The target is a dirigent protein from Nepetoideae.

Target sequence: MARKLMLFHMLMALSMLTARLEARGKFPIVHFIDAMSRPIDLHIRSGGLSSSAQLQPGQDYGMRLKVDDVHSVMSVCGSTFASFNAYEPARDKGYAAVFWRGSYKGFYMSHNKVHWNLVARWEYE

Starting binder sequence: MSDEELKEMARRLARLFRRKLKRAPNDPELIYEAAQGLDSLLIILARRKGLSEEEMEKFRKYFRDEVRKKLPKQVELLEELLKKKKEEE

Structure prediction before any mutation:
């Protein structure tokens, strides 16, 4: 009885450890897709770190996250701008990817590239 | 780019900052969030214009000057929040 119960707990612990190691190695990828006919500029912030990118029409830019924190984005296309949180732990944790599509109305978000929600509209000035 | 052009761009960003805060002008977390977003926009605009590092620093300075002039209460609230975050670190 005690030996079998100990072995069961060891097997359960190993299974949980294996699952934790797999999860630890897989921060989600955030995709930015330029679905417009002109370039889209991005500036991305998380904590004290930032980065910039420029998308060309049709480009899909994937960014593997290094931390599970909010990643805020400012974007410019032509003479318009939009801002949104490209990653939010409460919204996005548990998904392998978050997809953002820059279209003429603004940025649409999806976890599966099938159902898209308009999240941020382009603004002037 | 001339100093006057940089100042005009800074005035436009300061007006946008004020507009972003309209619904909750005294919420320190909203002020902080908006300030970061406007700095990101400043960076993008500077890169599109090909500003040198010196011109970028002038642009940032002019933006801060305009914000302090037009939104002194919001700057005070932001400075209090930043001090608090530093102490909690």
């Amino acid at each position: 009885m005690a030996r079998k119960l100990m072995l069961f707990h060891m097997l359960m612990a190993l299974s949980m450890l294996t699952a934790r190691l797999e999860a630890r190695g897989k921060f989600p990828i955030v995709h930015f897709i330029d679905a417009m006919s002109r370039p889209i500029d991005l500036h991305i912030r998380s904590g004290g770190l930032s980065s910039s990118a420029q998308l060309q029409p049709g480009q899909d830019y994937g960014m593997r996250l290094k931390v599970d924190d909010v990643h805020s984005v400012m974007s410019v296309c032509g003479s318009t701008f939009a801002s949104f949180n490209a990653y939010e732990p409460a919204r996005d944790k548990g998904y392998a990817a978050v997809f953002w599509r820059g279209s003429y109305k603004g940025f649409y978000m999806s976890h599966n590239k099938v159902h898209w929600n308009l999240v941020a509209r382009w603004e002037y000035e | 780019m001339s100093d006057e052009e940089l100042k005009e761009m800074a005035r436009r960003l300061a007006r946008l900052f004020r507009r972003k805060l309209k619904r909750a002008p005294n919420d320190p977390e909203l002020i902080y969030e908006a300030a970061q977003g406007l700095d990101s926009l400043l960076i993008i605009l500077a890169r599109r214009k090909g500003l040198s590092e010196e011109e970028m620093e002038k642009f940032r300075k002019y933006f801060r000057d305009e914000v302090r002039k037009k939104l002194p209460k919001q700057v005070e609230l932001l400075e209090e929040l930043l001090k608090k975050k530093k102490e909690e670190e």

All structures and outcomes here are computed, not measured, and come from judging the interface in predicted models of the complex.

How is predicted binding affected by Leu16Tyr/Arg19Tyr in the binder?

Result: Very negatively. In the starting design, these first-helix residues both reach the target: Leu16 lies against its Phe81, and Arg19 hydrogen-bonds to the backbone of its Tyr124. With both tyrosines present, the binder cannot be placed reliably. The rigid rings may fit poorly where a leucine and a flexible arginine sat, though neither change can be blamed individually. The starting binder remains the working design.

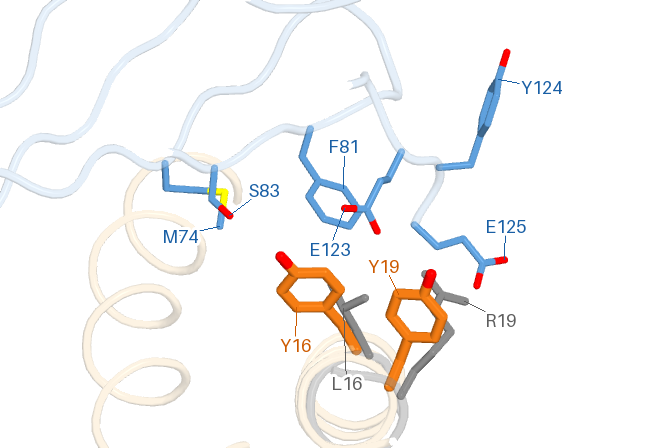
Leu16Tyr/Arg19Tyr laid onto the earlier pose near target Phe81, Glu123 and Tyr124, with old side chains gray, new ones orange and target residues blue. These views use one predicted model apiece and draw its polar contacts as dashes; some don't hold up in repeat predictions, and the text doesn't count them.

Say we engineer Val67Ala into the binder. Is a gain, a loss or no real change in binding predicted?

Result: Gain. Position 67 is in the binder's third helix, and neither valine nor alanine makes lasting contact with the target. Elsewhere, binder Arg19 gains a salt bridge to target Glu123. A smaller side chain might let the helices settle differently, but the contacts do not show how the effect arises. Val67Ala joins the working design.

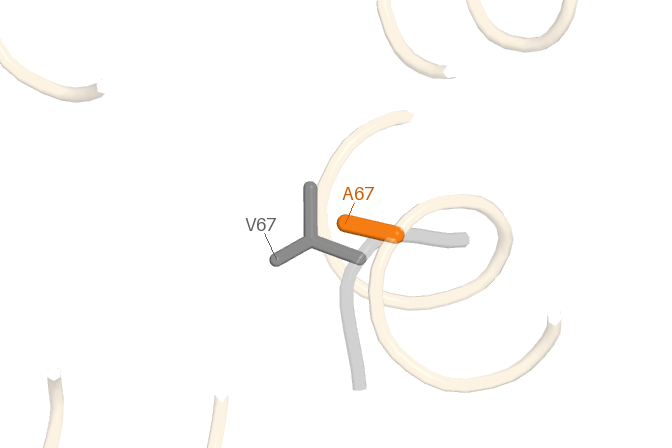
Val67Ala, with no target residue close enough to be drawn.

Evaluate the effect of Asp65Glu on the binder's predicted affinity for the target.

Result: No discernible effect. This third-helix residue stays off the target as either aspartate or glutamate. Keeping the charge and adding a methylene group away from the interface appears to matter little. The working design keeps Asp65.

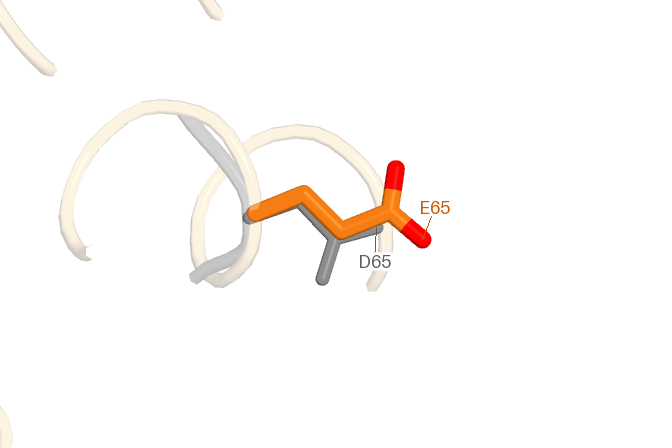
Asp65Glu, with no target residue near enough to show.

How does modelled binding respond to Lys20Met?

Result: Very negatively. Lys20, in the binder's first helix, forms a salt bridge with Glu123 in a target loop. Methionine offers similar length without the charge, and the variant has no dependable binding pose. This suggests that the ion pair helps hold the helix in place, and Lys20 stays.

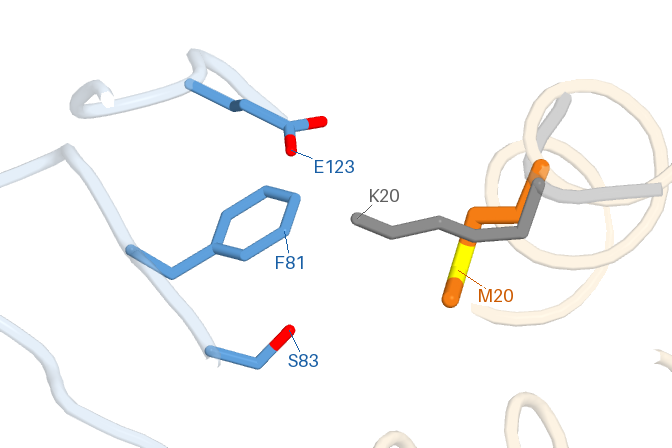
Lys20Met overlaid on the earlier pose, with target Phe81, Ser83 and Glu123.

Suppose we introduce Lys20Arg. Should we expect a gain, a loss or no real change in binding?

Result: A large loss. Arginine retains the positive charge that binder Lys20 presents to target Glu123, yet the model settles on no clear arrangement of the complex. Charge alone therefore seems insufficient: the longer reach and broad guanidinium group may not fit where lysine's compact amine does. The change is dropped.

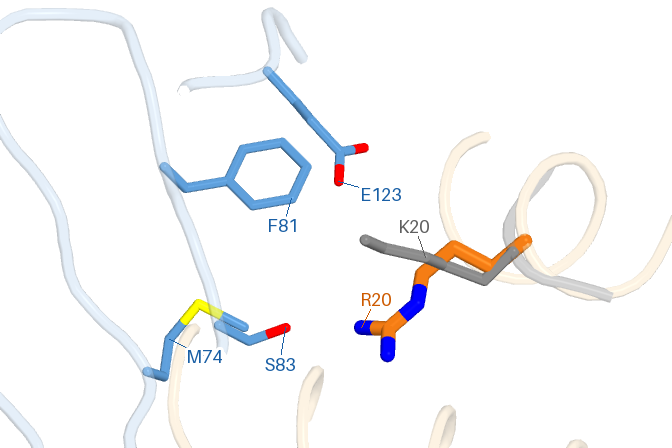
Lys20Arg overlaid on the earlier pose, with target Met74, Phe81, Ser83 and Glu123.

Assess the effect of Asp39Glu on computed affinity.

Result: Affinity decreases sharply. Asp39, in the binder's second helix, forms a salt bridge with Arg45 on a target strand, whereas Glu39 holds no stable contact. The extra methylene probably carries the carboxylate out of position. The same extension that makes little difference at binder position 65 is costly here, so Asp39 is retained.

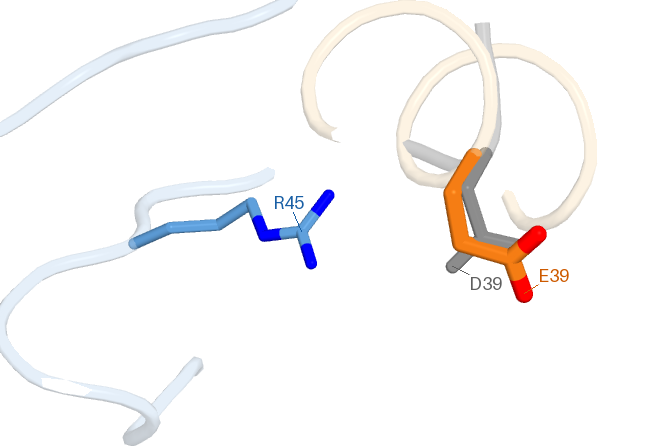
Asp39Glu beside target Arg45.

How is predicted binding affected by Ser40Lys?

Result: Very negatively. The binder's second-helix Ser40 hydrogen-bonds to target His43 and Arg45 while nestling against His43 and Met74. With lysine, the docking becomes uncertain. A long, positive side chain is likely both too big for this snug site and unwelcome beside the target's arginine. The working design keeps its serine.

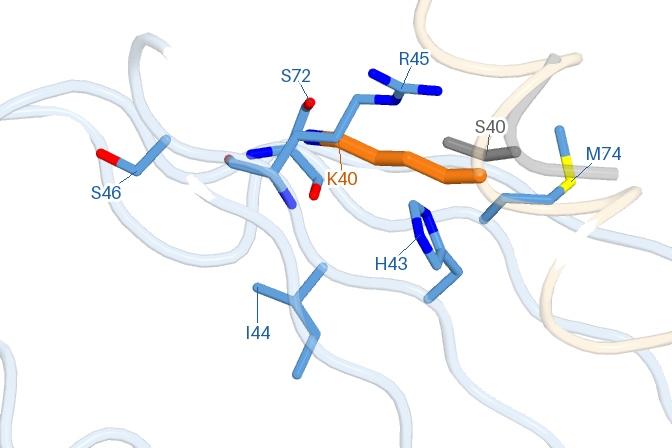
Ser40Lys superimposed on the earlier pose, with target residues including His43, Arg45 and Met74.

Say we put Arg19Trp into the binder. Gain, loss or no real change in modelled binding?

Result: A large loss. In the working design, binder Arg19 pairs with target Glu123 and hydrogen-bonds to the backbone of target Tyr124. The tryptophan variant yields no trustworthy pose. A bulky, neutral indole cannot form the salt bridge and probably cannot reach the backbone in the same way. Arg19 stays.

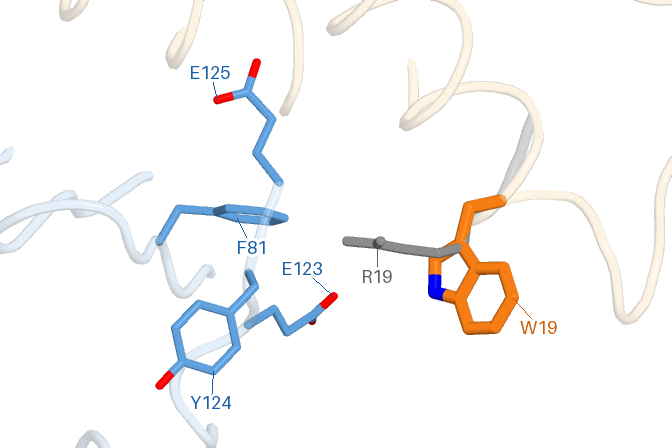
Arg19Trp superimposed on the earlier pose, with target Phe81, Glu123, Tyr124 and Glu125.

Evaluate the effect of Gly37Leu/Leu41Trp on predicted affinity.

Result: Affinity decreases greatly. Both positions are in the binder's second helix. Gly37 only grazes target Met74, and Leu37 merely brushes target Val73, Met74 and Ser83. Trp41 rests on target Met74 and Phe81, just as Leu41 does, while binder Arg12 loses its contact with target Glu125. The added bulk may shift the binder without improving its packing, but the effects of the two changes cannot be separated. Neither is kept.

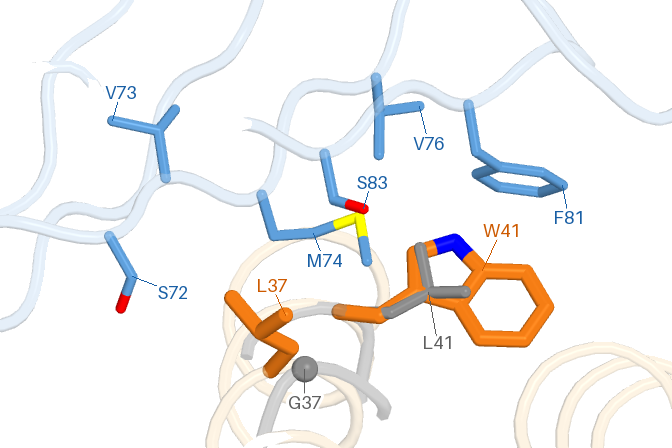
Gly37Leu/Leu41Trp among target residues including Val73, Met74, Phe81 and Ser83.

What does Arg19Ile/Ile44Arg do to computed binding?

Result: It weakens it severely, leaving no well-defined complex. Isoleucine at binder position 19 cannot make arginine's polar links to target Glu123 and Tyr124. In the binder's second helix, Ile44 sits against target Asp41, His43, Met74 and Val76, so arginine there would push a charge toward a partly hydrophobic patch. Either change could account for the outcome, and both are discarded.

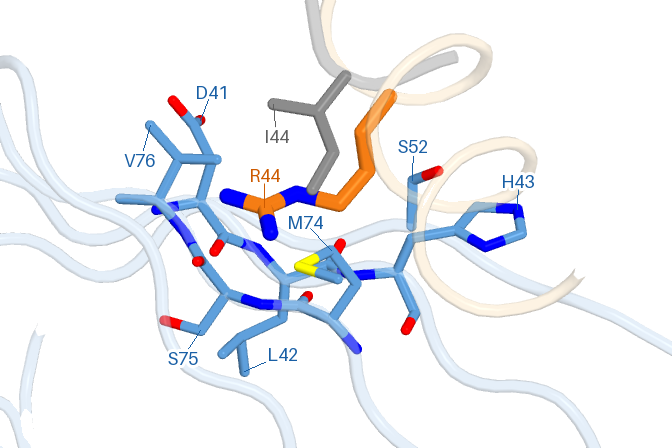
Ile44Arg laid onto the earlier pose, with target residues including Asp41, His43, Met74 and Val76.

Say we engineer in Gln36Leu. Is the prediction a gain, a loss or no real change in binding?

Result: A large loss. Gln36, in the binder's second helix, only skims target Arg45 in the working design, although its backbone hydrogen-bonds to that residue in the starting model. With leucine, the binder's placement is unreliable. A polar side chain may suit the arginine's surroundings better, but so light a contact does not explain so large an effect. Gln36 remains.

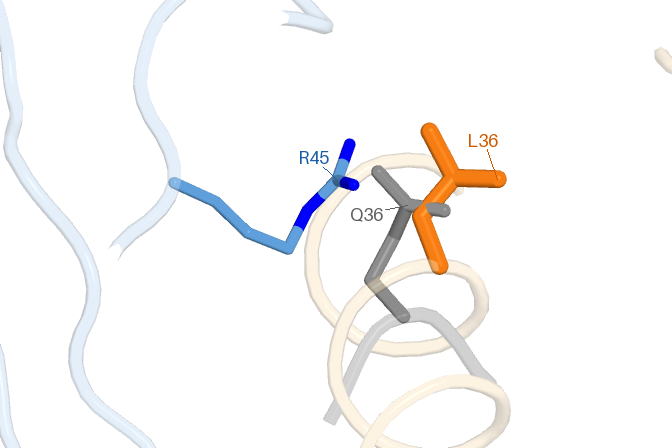
Gln36Leu near target Arg45.

Evaluate the effect of Gly37Gln/Asp65Glu on expected affinity.

Result: Affinity increases. Where binder Gly37 hardly meets target Met74, Gln37 reaches across to lie against Ser83 on a target strand. Binder Ile44 also gains contact with target Leu42, while Glu65 stays clear of the target. Because Asp65Glu alone makes no real difference, Gln37 is the likelier source of the gain. Its flexible, polar side chain plausibly suits the serine, and it should favor a helix more than glycine does. Both changes enter the working design.

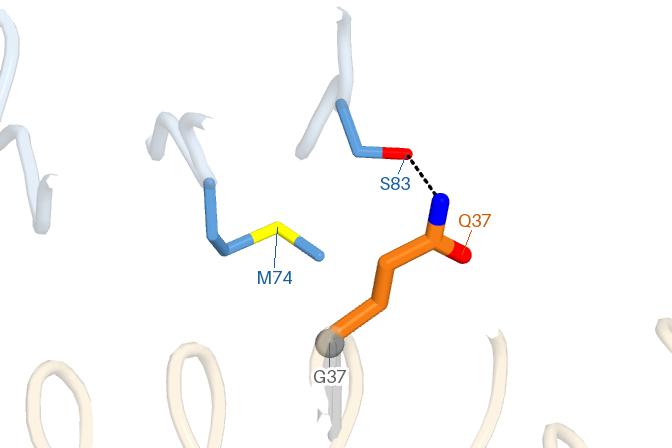
Gly37Gln with target Met74 and Ser83.

How is predicted binding affected by Lys20Met now that the binder carries Gln37 and Glu65?

Result: Negatively. The salt bridge to target Glu123 disappears, Met20 finds no lasting partner, and binder Leu16 loses its contact with target Glu125. The drop is smaller than before and a pose survives, perhaps because the improved interface tolerates the loss better. Lysine is still preferred and is kept.

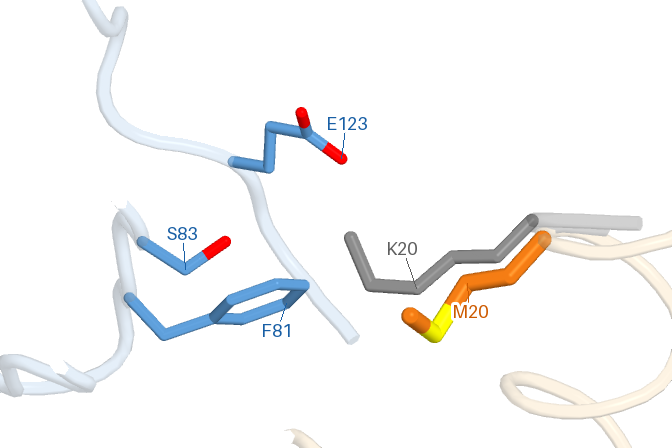
Lys20Met with target Phe81, Ser83 and Glu123.

Suppose we make Leu41Asn/Arg47Ser. Gain, loss or no real change in computed binding?

Result: A large loss. In the binder's second helix, Leu41 covers target Met74 and Phe81, and Arg47 hydrogen-bonds to target Ser52. The variant cannot be docked with any certainty. Asparagine is a poor chemical match for that hydrophobic pair, and serine is probably too short to replace arginine, though their separate costs are unknown. The working design is unchanged.

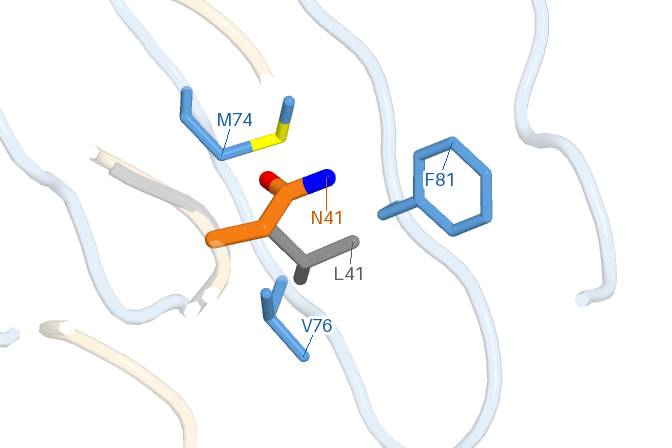
Leu41Asn overlaid on the earlier pose, with target Met74, Val76 and Phe81.

Assess the effect of Ile44His on modelled affinity.

Result: Affinity decreases steeply. Binder Ile44 now fits against target Asp41, Leu42, His43, Met74 and Val76, and with histidine no convincing pose emerges. A flat, polar ring probably cannot fill this site as a branched hydrocarbon does, a reading consistent with the earlier variant containing Ile44Arg. Ile44 stays.

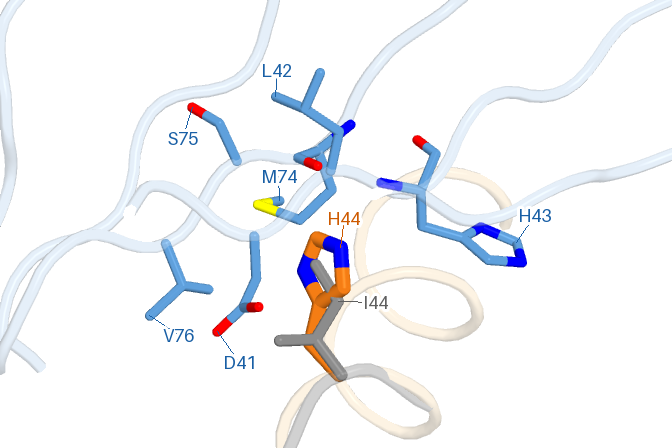
Ile44His overlaid on the earlier pose, with target residues including Leu42, His43, Met74 and Val76.

How is predicted binding affected by Gln37Phe/Asp39Glu?

Result: Very negatively. Binder Phe37 keeps the contact with target Ser83 and spreads onto Met74 and Phe81, but Glu39 again gives up the salt bridge to target Arg45. Binder Leu16 also parts from target Glu125, binder Ile44 from target Leu42, and binder Arg19 from the backbone of target Tyr124. Asp39Glu is very costly by itself in an earlier variant, so phenylalanine's own effect is unresolved; its broader packing does not rescue the pair. Neither change is adopted.

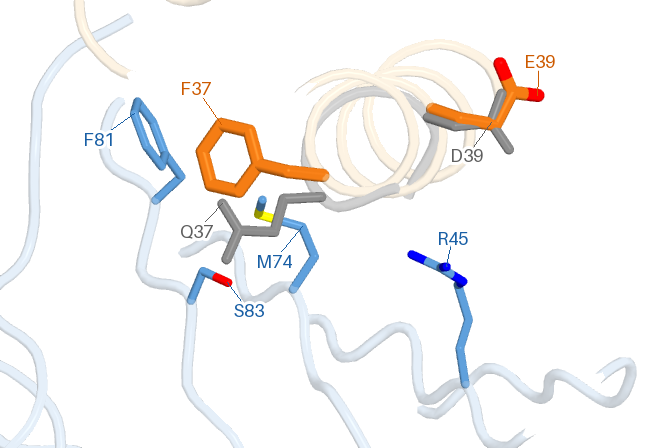
Gln37Phe/Asp39Glu with target Arg45, Met74, Phe81 and Ser83.

The best design overall carries Gly37Gln/Asp65Glu/Val67Ala. It has a confidently modelled interface and is predicted to bind far better than the starting binder.

Final binder sequence: MSDEELKEMARRLARLFRRKLKRAPNDPELIYEAAQQLDSLLIILARRKGLSEEEMEKFRKYFREEARKKLPKQVELLEELLKKKKEEE

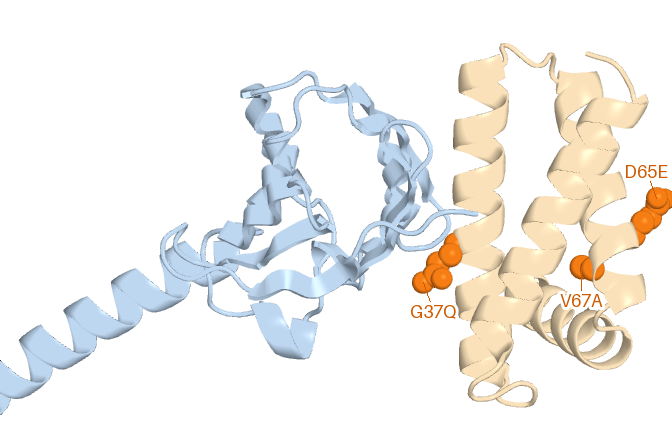
The whole final complex, with the target pale blue, the binder pale orange and side chains that differ from the start as orange spheres.

For this target, the predictions favor a binder whose second helix lies on the strands with aliphatic side chains: Leu41 against target Met74 and Phe81, Ile44 against the patch around target Met74 and Val76, and Ile43 against target His43. Alongside these, they favor a small hydrogen-bonding Ser40 at target His43 and Arg45, a short acidic Asp39 paired with Arg45, and Gln37 reaching target Ser83. Binder Arg47 and Arg48 add hydrogen bonds to target Ser52 and the backbone of target Gly78, though neither is varied alone.

In the binder's first helix, the preferred residues are Leu16 against target Phe81 and Glu125, Arg19 at the backbone of target Tyr124, and specifically lysine at position 20 for target Glu123. Binder Gln36 and Ala67 are also favored, for reasons the contacts leave unclear.

The predictions argue against lengthening binder Asp39 or Ser40, replacing Lys20 even with arginine, putting an aromatic ring at position 19, or placing a polar ring at position 44. Bulkier or more polar replacements for binder Leu41 also look risky, although that evidence comes only from paired changes.